Lecture notes: reshaping a nanobody paratope against a DUF7718 domain

Target, a DUF7718 domain-containing protein from unclassified Elusimicrobiota (possibly one domain of it): MAIKEFLKKLGTLHKDRLRVKIETQKGKVKSFVIQYEAKIDEHWYQIVRYDCAHNYVHRDLIAPDGSKEKKPIFLSTLEQALLYAEQDLEDRWEWYREHFERRKKK
Starting design, a nanobody (VHH) of 116 residues: EVKLVESGGGLVQPGGSLRLSCAASGSLSGFLFIGWYRQTPGKQRDLVADIDLYGNPDYGDSVKGRFTISRDNTKNTVYLQMNSLKPEDTAVYYCYGLGFGRNKYWGQGTQVTVSS

Predicted starting complex, target first:
Amino acid sequence: MAIKEFLKKLGTLHKDRLRVKIETQKGKVKSFVIQYEAKIDEHWYQIVRYDCAHNYVHRDLIAPDGSKEKKPIFLSTLEQALLYAEQDLEDRWEWYREHFERRKKK
Amino acid sequence: EVKLVESGGGLVQPGGSLRLSCAASGSLSGFLFIGWYRQTPGKQRDLVADIDLYGNPDYGDSVKGRFTISRDNTKNTVYLQMNSLKPEDTAVYYCYGLGFGRNKYWGQGTQVTVSS
């Protein structure tokens, strides 16, 4: 069992990041967590999380009140799911941030 | 060079239905996500719905339960079925595709107007 954990900066303002944890065994992905976090009003918030909890891959949209909307992701391998999650968050993090901020103001 | 062409916009009464089509000039398998954004004057484009290459849809909060996105890989076309339309749905609807390698594609837009 090998564990790789790191933060990846998004954008240029140091207010957006991915938190990544990948567990491998015998060269295969056994589990992962990828979480988009944003600094808003000097506090870090969890905005979007992908993980393998409950024996399936899902995306959690995390509202400012802490409630979560889960979307299952049906892919044939955990490696494909990891790639999917990375590309989604790397390409759409600004949209997720704006959506969260609109809900926070409401 | 993939091009996205929308059709199906128009004027409809409240409570009515429309079906938008987005025809891609290439294979839909080239898109990680493809779908629809909409924009009213003076506002940012907002996600209406998209669908990934595996058929997993995503919907904006204001359209859940009323709109359905689907794809036809043999026609390289994505459809947005819009039911129970409201005046707030009035906007320009843009087809949007995210290709692998961060390539982004936008259609020209089609106007949807919901008015009595």

Both chains are numbered sequentially from their first residue, so the nanobody numbers do not follow an antibody scheme. The target surface followed here is mostly helical. Its helices present Gln80, Leu83, Tyr84, Glu86, Gln87, Asp88, Glu90, Asp91, Arg92, Trp95, His99 and Arg102. Strands add Lys8, Arg59 and Lys71, and loops add Ile73 and Leu75. Greasy and aromatic patches therefore lie among acidic and basic groups, and a binder has to satisfy both.

A nanobody meets its target mainly through three loops, CDR1, CDR2 and CDR3. The starting design could not be placed on the target with confidence, so its contacts cannot be described. Every structure and every effect on binding in these notes was computed by a structure prediction model, from how it scored the interface; nothing was measured. Each variant is compared with the reference, meaning the best design up to that point.

1. The first variant carried Asp50Thr/Tyr96Arg, one swap in CDR2 and one in CDR3. The modelled interaction got stronger, and this variant became the reference. Thr50 formed a hydrogen bond to the target's Arg92, and Arg96 formed a salt bridge with the target's Asp91. The second contact is simple charge pairing, which tyrosine could not have offered. With no dependable starting pose and two swaps made together, the gain cannot be divided between them.

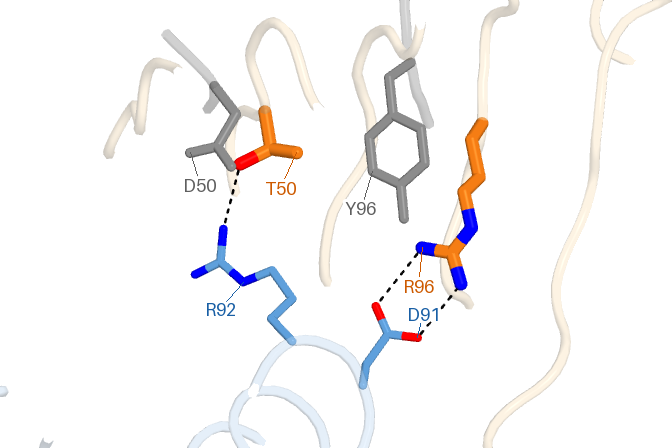
Close-up of Asp50Thr and Tyr96Arg with target residues Asp91 and Arg92; the old side chains are gray, the new ones orange and the target's residues blue. Each close-up shows one of several predicted models, with close polar atoms joined by dashes; the text follows the consensus of the predictions, so the two can differ.

2. Next came Tyr54Phe/Pro57Ala, both in CDR2. The modelled interface was essentially unchanged, and the reference stayed. Tyr54 had packed against the target's Leu75 and hydrogen-bonded to its Gln80. Phe54 lost that bond but kept the ring, which now touched Phe74 as well as Leu75. Residue 57 bonded to Lys71 through its backbone before and after. Probably the extra ring contact offset the missing hydroxyl.

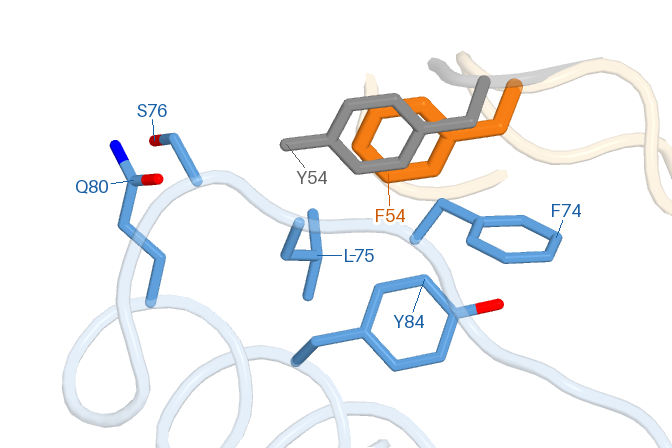
Close-up of Tyr54Phe with target residues Phe74, Leu75, Ser76, Gln80 and Tyr84.

3. Leu32Ala/Asp52Ser/Asp58Leu changed one CDR1 and two CDR2 positions. The modelled interaction became far weaker, and the reference was kept. In the reference, Leu32 packed on Tyr84 and Gln87, Asp52 packed on Tyr84 and hydrogen-bonded to it, and Asp58 made salt bridges with Arg59, Lys71 and Arg92. The variant had no reliable pose, so its own contacts are unknown. A likely contributor is Asp58Leu, since leucine has no charge to offer three basic residues, but the swaps were not separated.

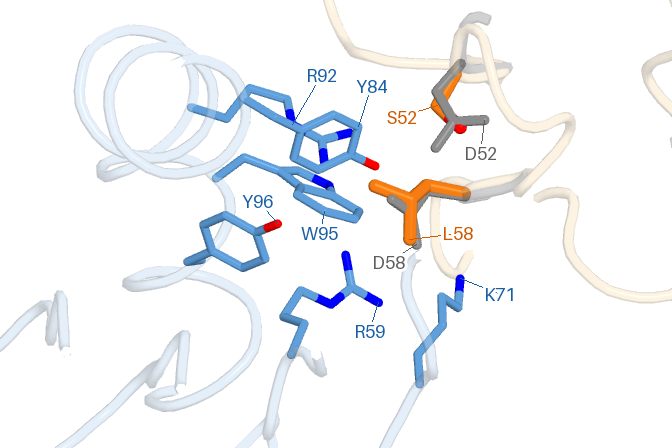
Close-up of Asp58Leu and Asp52Ser, with the variant laid onto the earlier design's pose, and target residues Arg59, Lys71, Tyr84, Arg92, Trp95 and Tyr96.

4. Tyr54Phe returned, this time as Tyr54Phe/Asn56Ile. Again there was no real change in the modelled interaction, and the reference held. Phe54 traded the hydrogen bond to Gln80 for packing on Phe74 and Leu75, as before. Asn56 had only grazed Lys71, Pro72 and Ile73, whereas Ile56 packed on Lys71 and Phe74. Elsewhere, Phe33 gained packing on Arg92 and Leu53 on Tyr84, while Phe100 lost Leu83. These gains and losses seem to have roughly cancelled.

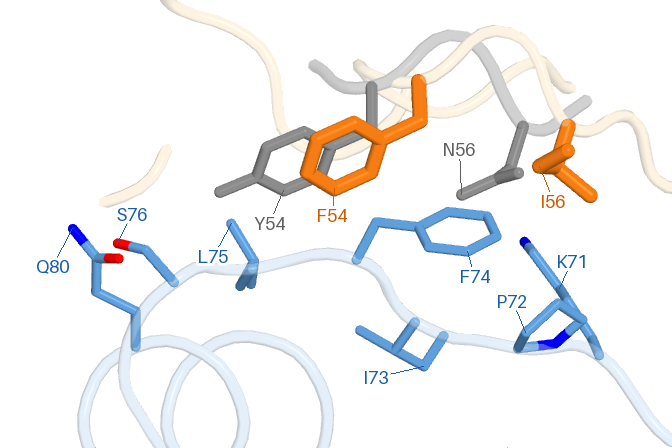
Close-up of Tyr54Phe and Asn56Ile with target residues Lys71, Pro72, Ile73, Phe74, Leu75, Ser76 and Gln80.

5. Asp52Pro/Leu98Ala paired a CDR2 swap with one in CDR3. The modelled interface deteriorated badly, and the reference was unchanged. Asp52 had hydrogen-bonded to and packed on the target's Tyr84, and Leu98 had packed on Asp91. The new pose was too uncertain to read. Proline has no polar side chain to replace the aspartate, and alanine is much smaller than leucine, so either swap could have hurt.

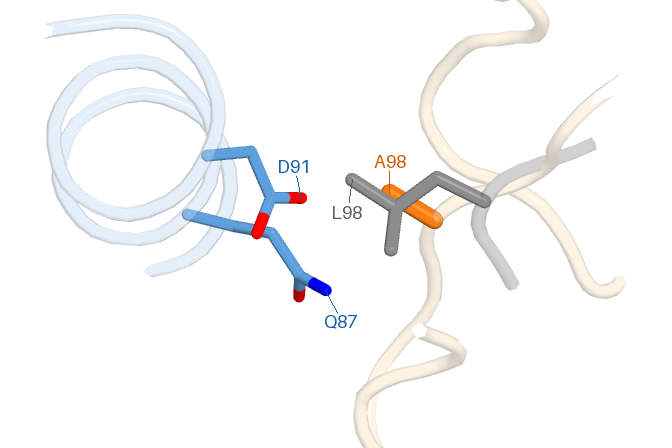
Close-up of Leu98Ala with target residues Gln87 and Asp91.

6. Leu32Lys/Tyr54Phe joined a CDR1 swap to a familiar CDR2 one. The modelled interaction got weaker, and the reference stayed in place. Leu32 had packed on Tyr84 and Gln87, but the variant gave no trustworthy pose to show where Lys32 went. Tyr54Phe had made little difference in two other pairings against this same reference, so suspicion falls on Leu32Lys. A plausible reason is that a charged lysine replaced a greasy side chain in a packed spot.

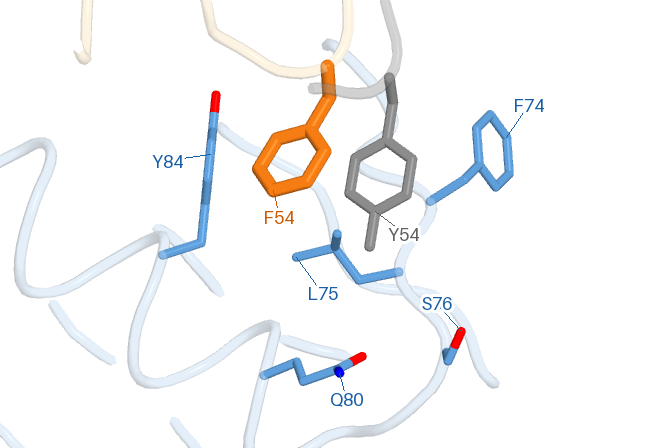
Close-up of Tyr54Phe with target residues Phe74, Leu75, Ser76, Gln80 and Tyr84.

7. Phe100Trp was made alone, in CDR3. The modelled interface improved, and this variant became the reference. Both side chains packed on the target's Leu83, so the aromatic, greasy character was preserved. The larger tryptophan may simply have filled the space better. Two CDR2 contacts also appeared, Leu53 on Tyr84 and Asn56 on Lys71. As the only swap, Phe100Trp can be credited with the gain.

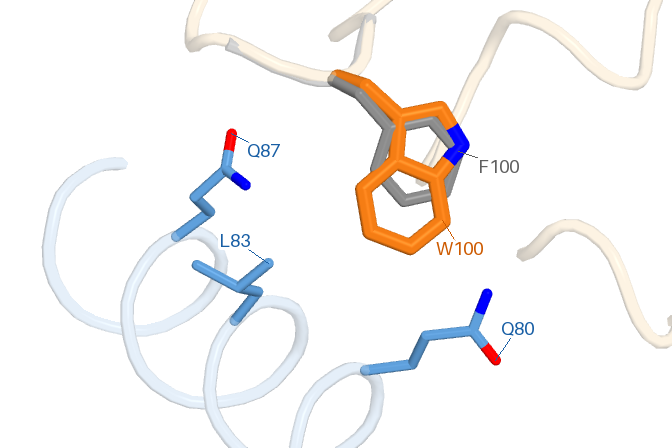
Close-up of Phe100Trp with target residues Gln80, Leu83 and Gln87.

8. Gly30Ile/Tyr54Gly followed, in CDR1 and CDR2. The modelled interaction got stronger, and the variant was carried forward as the reference. This is surprising from the contacts alone: Tyr54 had packed on Phe74 and Leu75, Gly54 touched nothing steadily, and residue 30 had no lasting target contact before or after. Leu53, however, now packed on Leu75. Removing the bulky neighbor may have made room for it, though the share due to Gly30Ile is unknown.

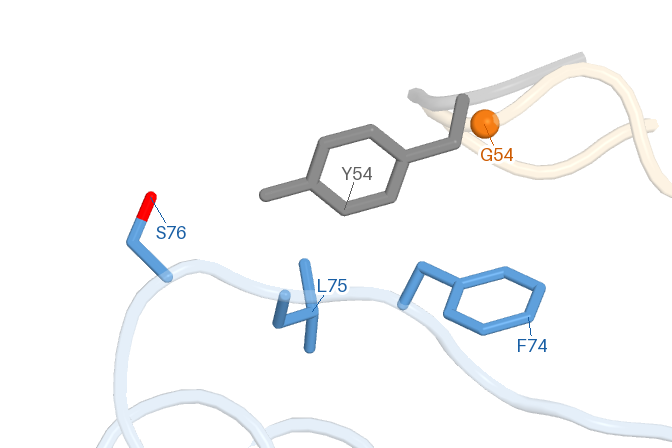
Close-up of Tyr54Gly with target residues Phe74, Leu75 and Ser76.

9. Thr50Asp/Arg96Tyr/Trp100Phe put three positions back to their starting residues. The modelled interface became far worse, and the reference was retained. What was at stake was the Thr50 hydrogen bond to Arg92, the Arg96 salt bridge with Asp91, and Trp100 packing on Gln80 and Leu83. No dependable pose remained. Tyrosine cannot replace arginine's charge opposite Asp91, which may be part of the reason, but the three effects cannot be separated.

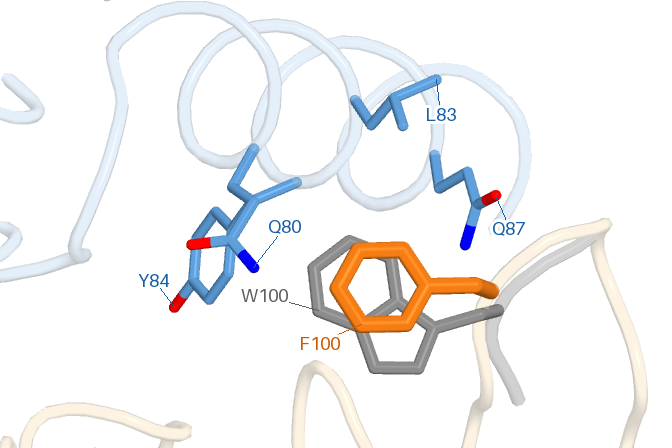
Close-up of Trp100Phe with target residues Gln80, Leu83, Tyr84 and Gln87.

10. Asp52Glu/Pro57Thr altered two CDR2 positions. The modelled interaction weakened, and the reference did not change. Glu52 still packed on the target's Tyr84 but lost the hydrogen bond that Asp52 had made, while residue 57 kept its backbone bond to Lys71. Around them, Phe33 lost its packing on Tyr84 and Trp100 gained some. Glutamate has the same charge as aspartate but is longer, so the extra length may have suited this spot poorly.

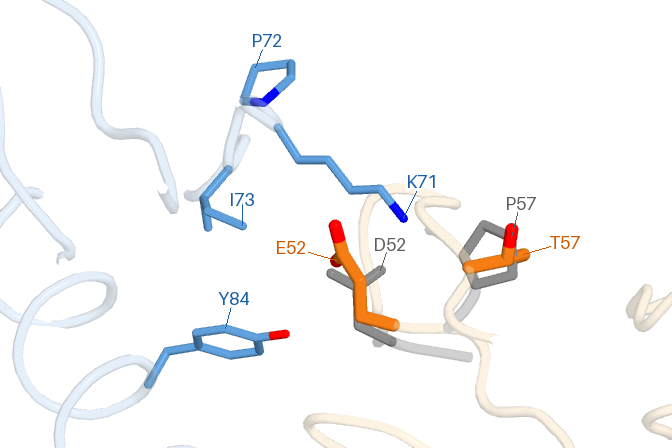
Close-up of Asp52Glu and Pro57Thr with target residues Lys71, Pro72, Ile73 and Tyr84.

11. Tyr59Asn/Leu98Ser combined a CDR2 swap with a CDR3 one. The modelled interface deteriorated sharply, and the reference stood. Tyr59 had only brushed Trp95, and Asn59 had no steady contact. Leu98 had packed on Gln87 and Asp91; Ser98 instead hydrogen-bonded to Asp91. Packing of Leu32 on Tyr84 and of Phe33 on Arg92 disappeared, as did Thr50's hydrogen bond to Arg92. The new polar contact evidently did not make up for these losses, perhaps because serine is too small to pack as leucine did.

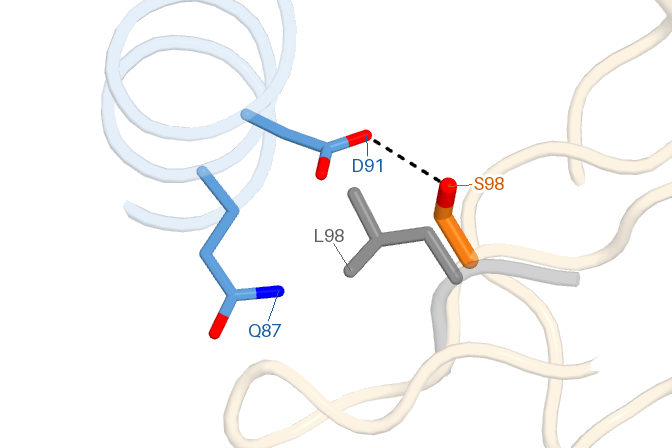
Close-up of Leu98Ser with target residues Gln87 and Asp91.

12. Pro57Ile/Trp100Phe touched CDR2 and CDR3. The modelled interaction became much weaker, and the reference remained. Ile57 preserved the backbone hydrogen bond to Lys71. Phe100 still packed on Leu83 but no longer on Gln80, which fits its smaller size. The opposite swap at position 100 had helped by itself, so a loss here is consistent, but the part played by Pro57Ile is unknown and the contacts do not explain so large a drop.

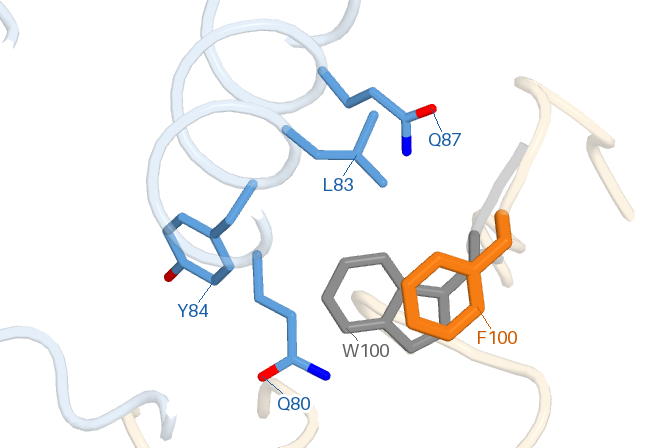
Close-up of Trp100Phe with target residues Gln80, Leu83, Tyr84 and Gln87.

13. Leu32Ile/Asn56Leu/Gly101Leu spread three swaps over the three loops. The modelled interface improved, and this variant became the reference. Ile32 kept the packing on Tyr84 and Gln87, and Leu56 kept that on Lys71. Residue 101 lost its backbone hydrogen bond to Gln87, but Trp100 gained one there, along with packing on Tyr84. Two contacts to Lys71 vanished: the backbone bond from Pro57 and the salt bridge from Asp58. The Trp100 contacts may have outweighed them; no single swap can claim the gain.

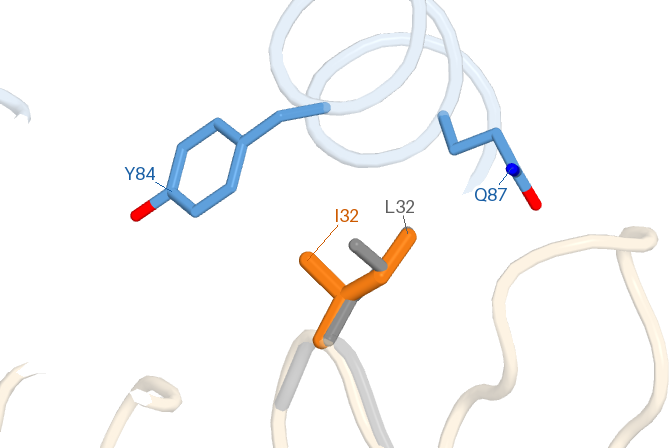
Close-up of Leu32Ile with target residues Tyr84 and Gln87.

14. Tyr59Pro was a single CDR2 swap. The modelled interaction became far weaker, and the reference was kept. Residue 59 only grazed Trp95 in either form, so its direct contact explains little. The losses lay elsewhere: Phe33 from Arg92, and both Leu53 and Trp100 from Tyr84. Asp61 gained packing on His99. Proline restricts the backbone, so it may have disturbed the shape of the loop.

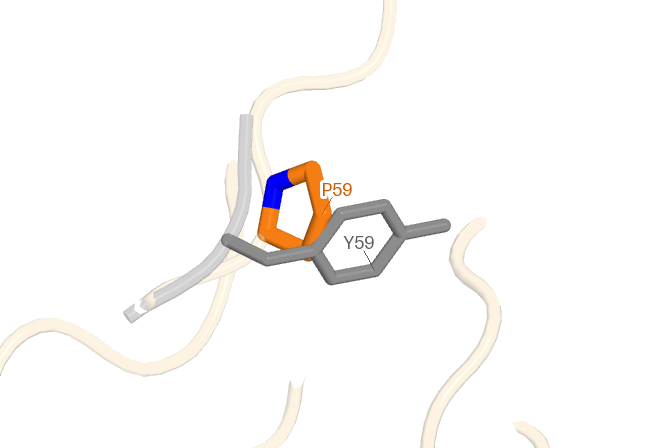
Close-up of Tyr59Pro, where no target residue is close enough to be drawn.

15. Ile32Phe/Leu56Trp/Leu101Tyr placed an aromatic side chain at three positions. The modelled interface got worse, and the reference was unchanged. Locally, contacts grew: Phe32 added Leu83 to Tyr84 and Gln87, and Trp56 added Pro72 to Lys71. Tyr101 merely skimmed Leu83 and Gln87. Asp52 also gained a salt bridge with Lys71. Yet Leu53 lost Tyr84, and Trp100 lost both Leu75 and Tyr84. The added bulk may have pushed these neighbors out of place.

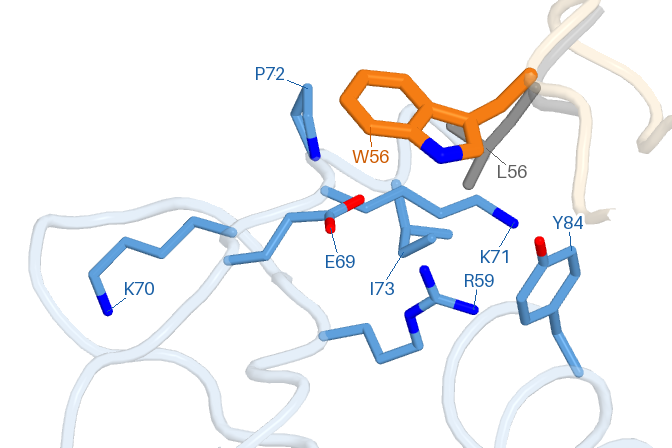
Close-up of Leu56Trp with target residues Arg59, Glu69, Lys70, Lys71, Pro72, Ile73 and Tyr84.

16. Ile32Leu/Gly54Phe/Leu98Phe again covered all three loops. The modelled interaction became far weaker, and the reference held. Ile32 had packed on Tyr84 and Gln87, and Leu98 on Gln87 and Asp91, while Gly54 had no steady contact. The variant's pose was too doubtful to interpret. Leu32 had served in earlier references, which makes it a less obvious culprit. Phenylalanine may have been too bulky at 54 or 98, but this was not isolated.

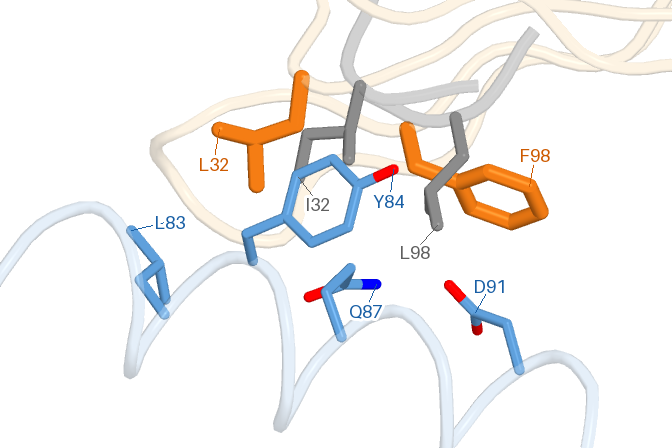
Close-up of Ile32Leu and Leu98Phe with target residues Leu83, Tyr84, Gln87 and Asp91.

17. Gly99Arg/Arg102Lys changed two CDR3 positions. The modelled interface deteriorated severely, and the reference was not replaced. The binder's Arg102 had made salt bridges with Glu86 and Glu90, packed on Gln87 and bonded to it through the backbone, despite lying near the like-charged Lys8. Lys102 held none of these steadily. Residue 99 only skimmed Gln87 in both forms. Lys104 gained a salt bridge with Asp91, but Leu98 lost its packing on Gln87. Lysine is also positive, so charge alone was apparently not enough; arginine's larger head group may matter.

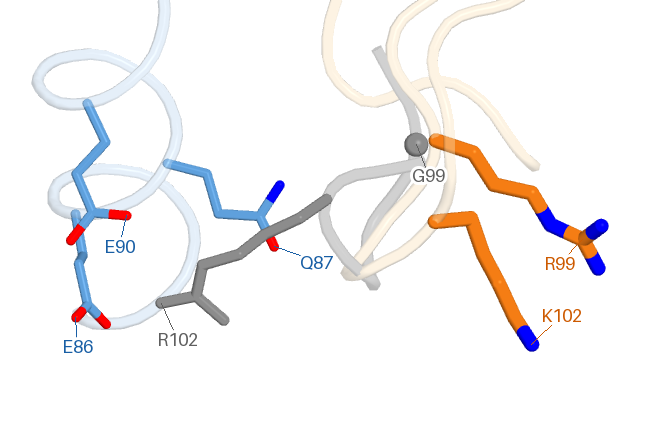
Close-up of Arg102Lys and Gly99Arg with target residues Glu86, Gln87 and Glu90.

The best design overall was the variant with Leu32Ile/Asn56Leu/Gly101Leu, built on the earlier gains. It differs from the start at eight positions, its modelled interaction is much stronger, and its predicted interface is confident.

Final design: EVKLVESGGGLVQPGGSLRLSCAASGSLSIFIFIGWYRQTPGKQRDLVATIDLGGLPDYGDSVKGRFTISRDNTKNTVYLQMNSLKPEDTAVYYCRGLGWLRNKYWGQGTQVTVSS

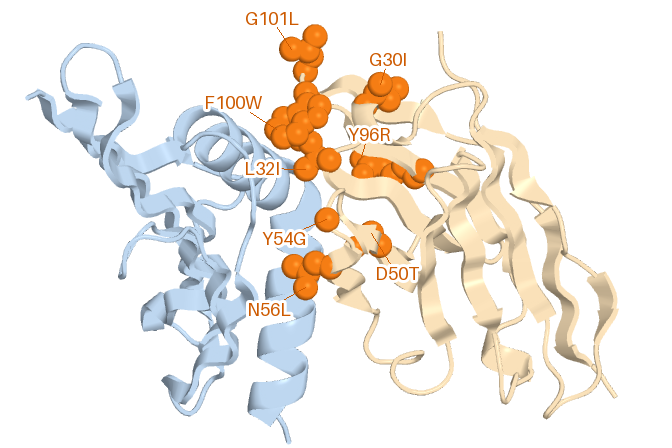
The whole final complex, with the target in pale blue, the binder in pale orange, and the side chains that differ from the start as orange spheres.

What does this target want from a binder? The predictions favor a greasy center with charged contacts around it. At the center, Trp100 packs on Leu75, Leu83 and Tyr84, and position 100 has the clearest support, because phenylalanine to tryptophan helped on its own. Ile32, Phe33, Leu53 and Leu98 add to this packing. Position 32 favors a medium-sized aliphatic side chain: variants with alanine, lysine or phenylalanine there all fared worse, though always alongside other swaps. Leucine looks best at 98, where alanine, serine and phenylalanine each appeared in much weaker variants, again never alone.

The charged contacts follow the target's own charges. Arg96 faces Asp91, and the binder's Arg102 faces Glu86 and Glu90. Asp58 faces Arg59 and Arg92, and Asp61 faces the target's Arg102. Asp52 and Thr50 supply hydrogen bonds to Tyr84 and Arg92. The predictions favor keeping aspartate at 52, since serine, proline and glutamate all came with losses, and keeping arginine at 102, where lysine came with a large one.

Position 54 need not contact the target at all: glycine was part of an improved variant. Position 56 accepted isoleucine without change and leucine within a gain, while tryptophan came with a loss. Tyr59 is best left alone; proline there was harmful by itself in the model, even though the residue hardly meets the target. In general, the predictions warn against lost charge partners, shrunken greasy contacts and extra bulk beside Leu53 and Trp100. More contacts at a swapped residue did not guarantee a better predicted interface.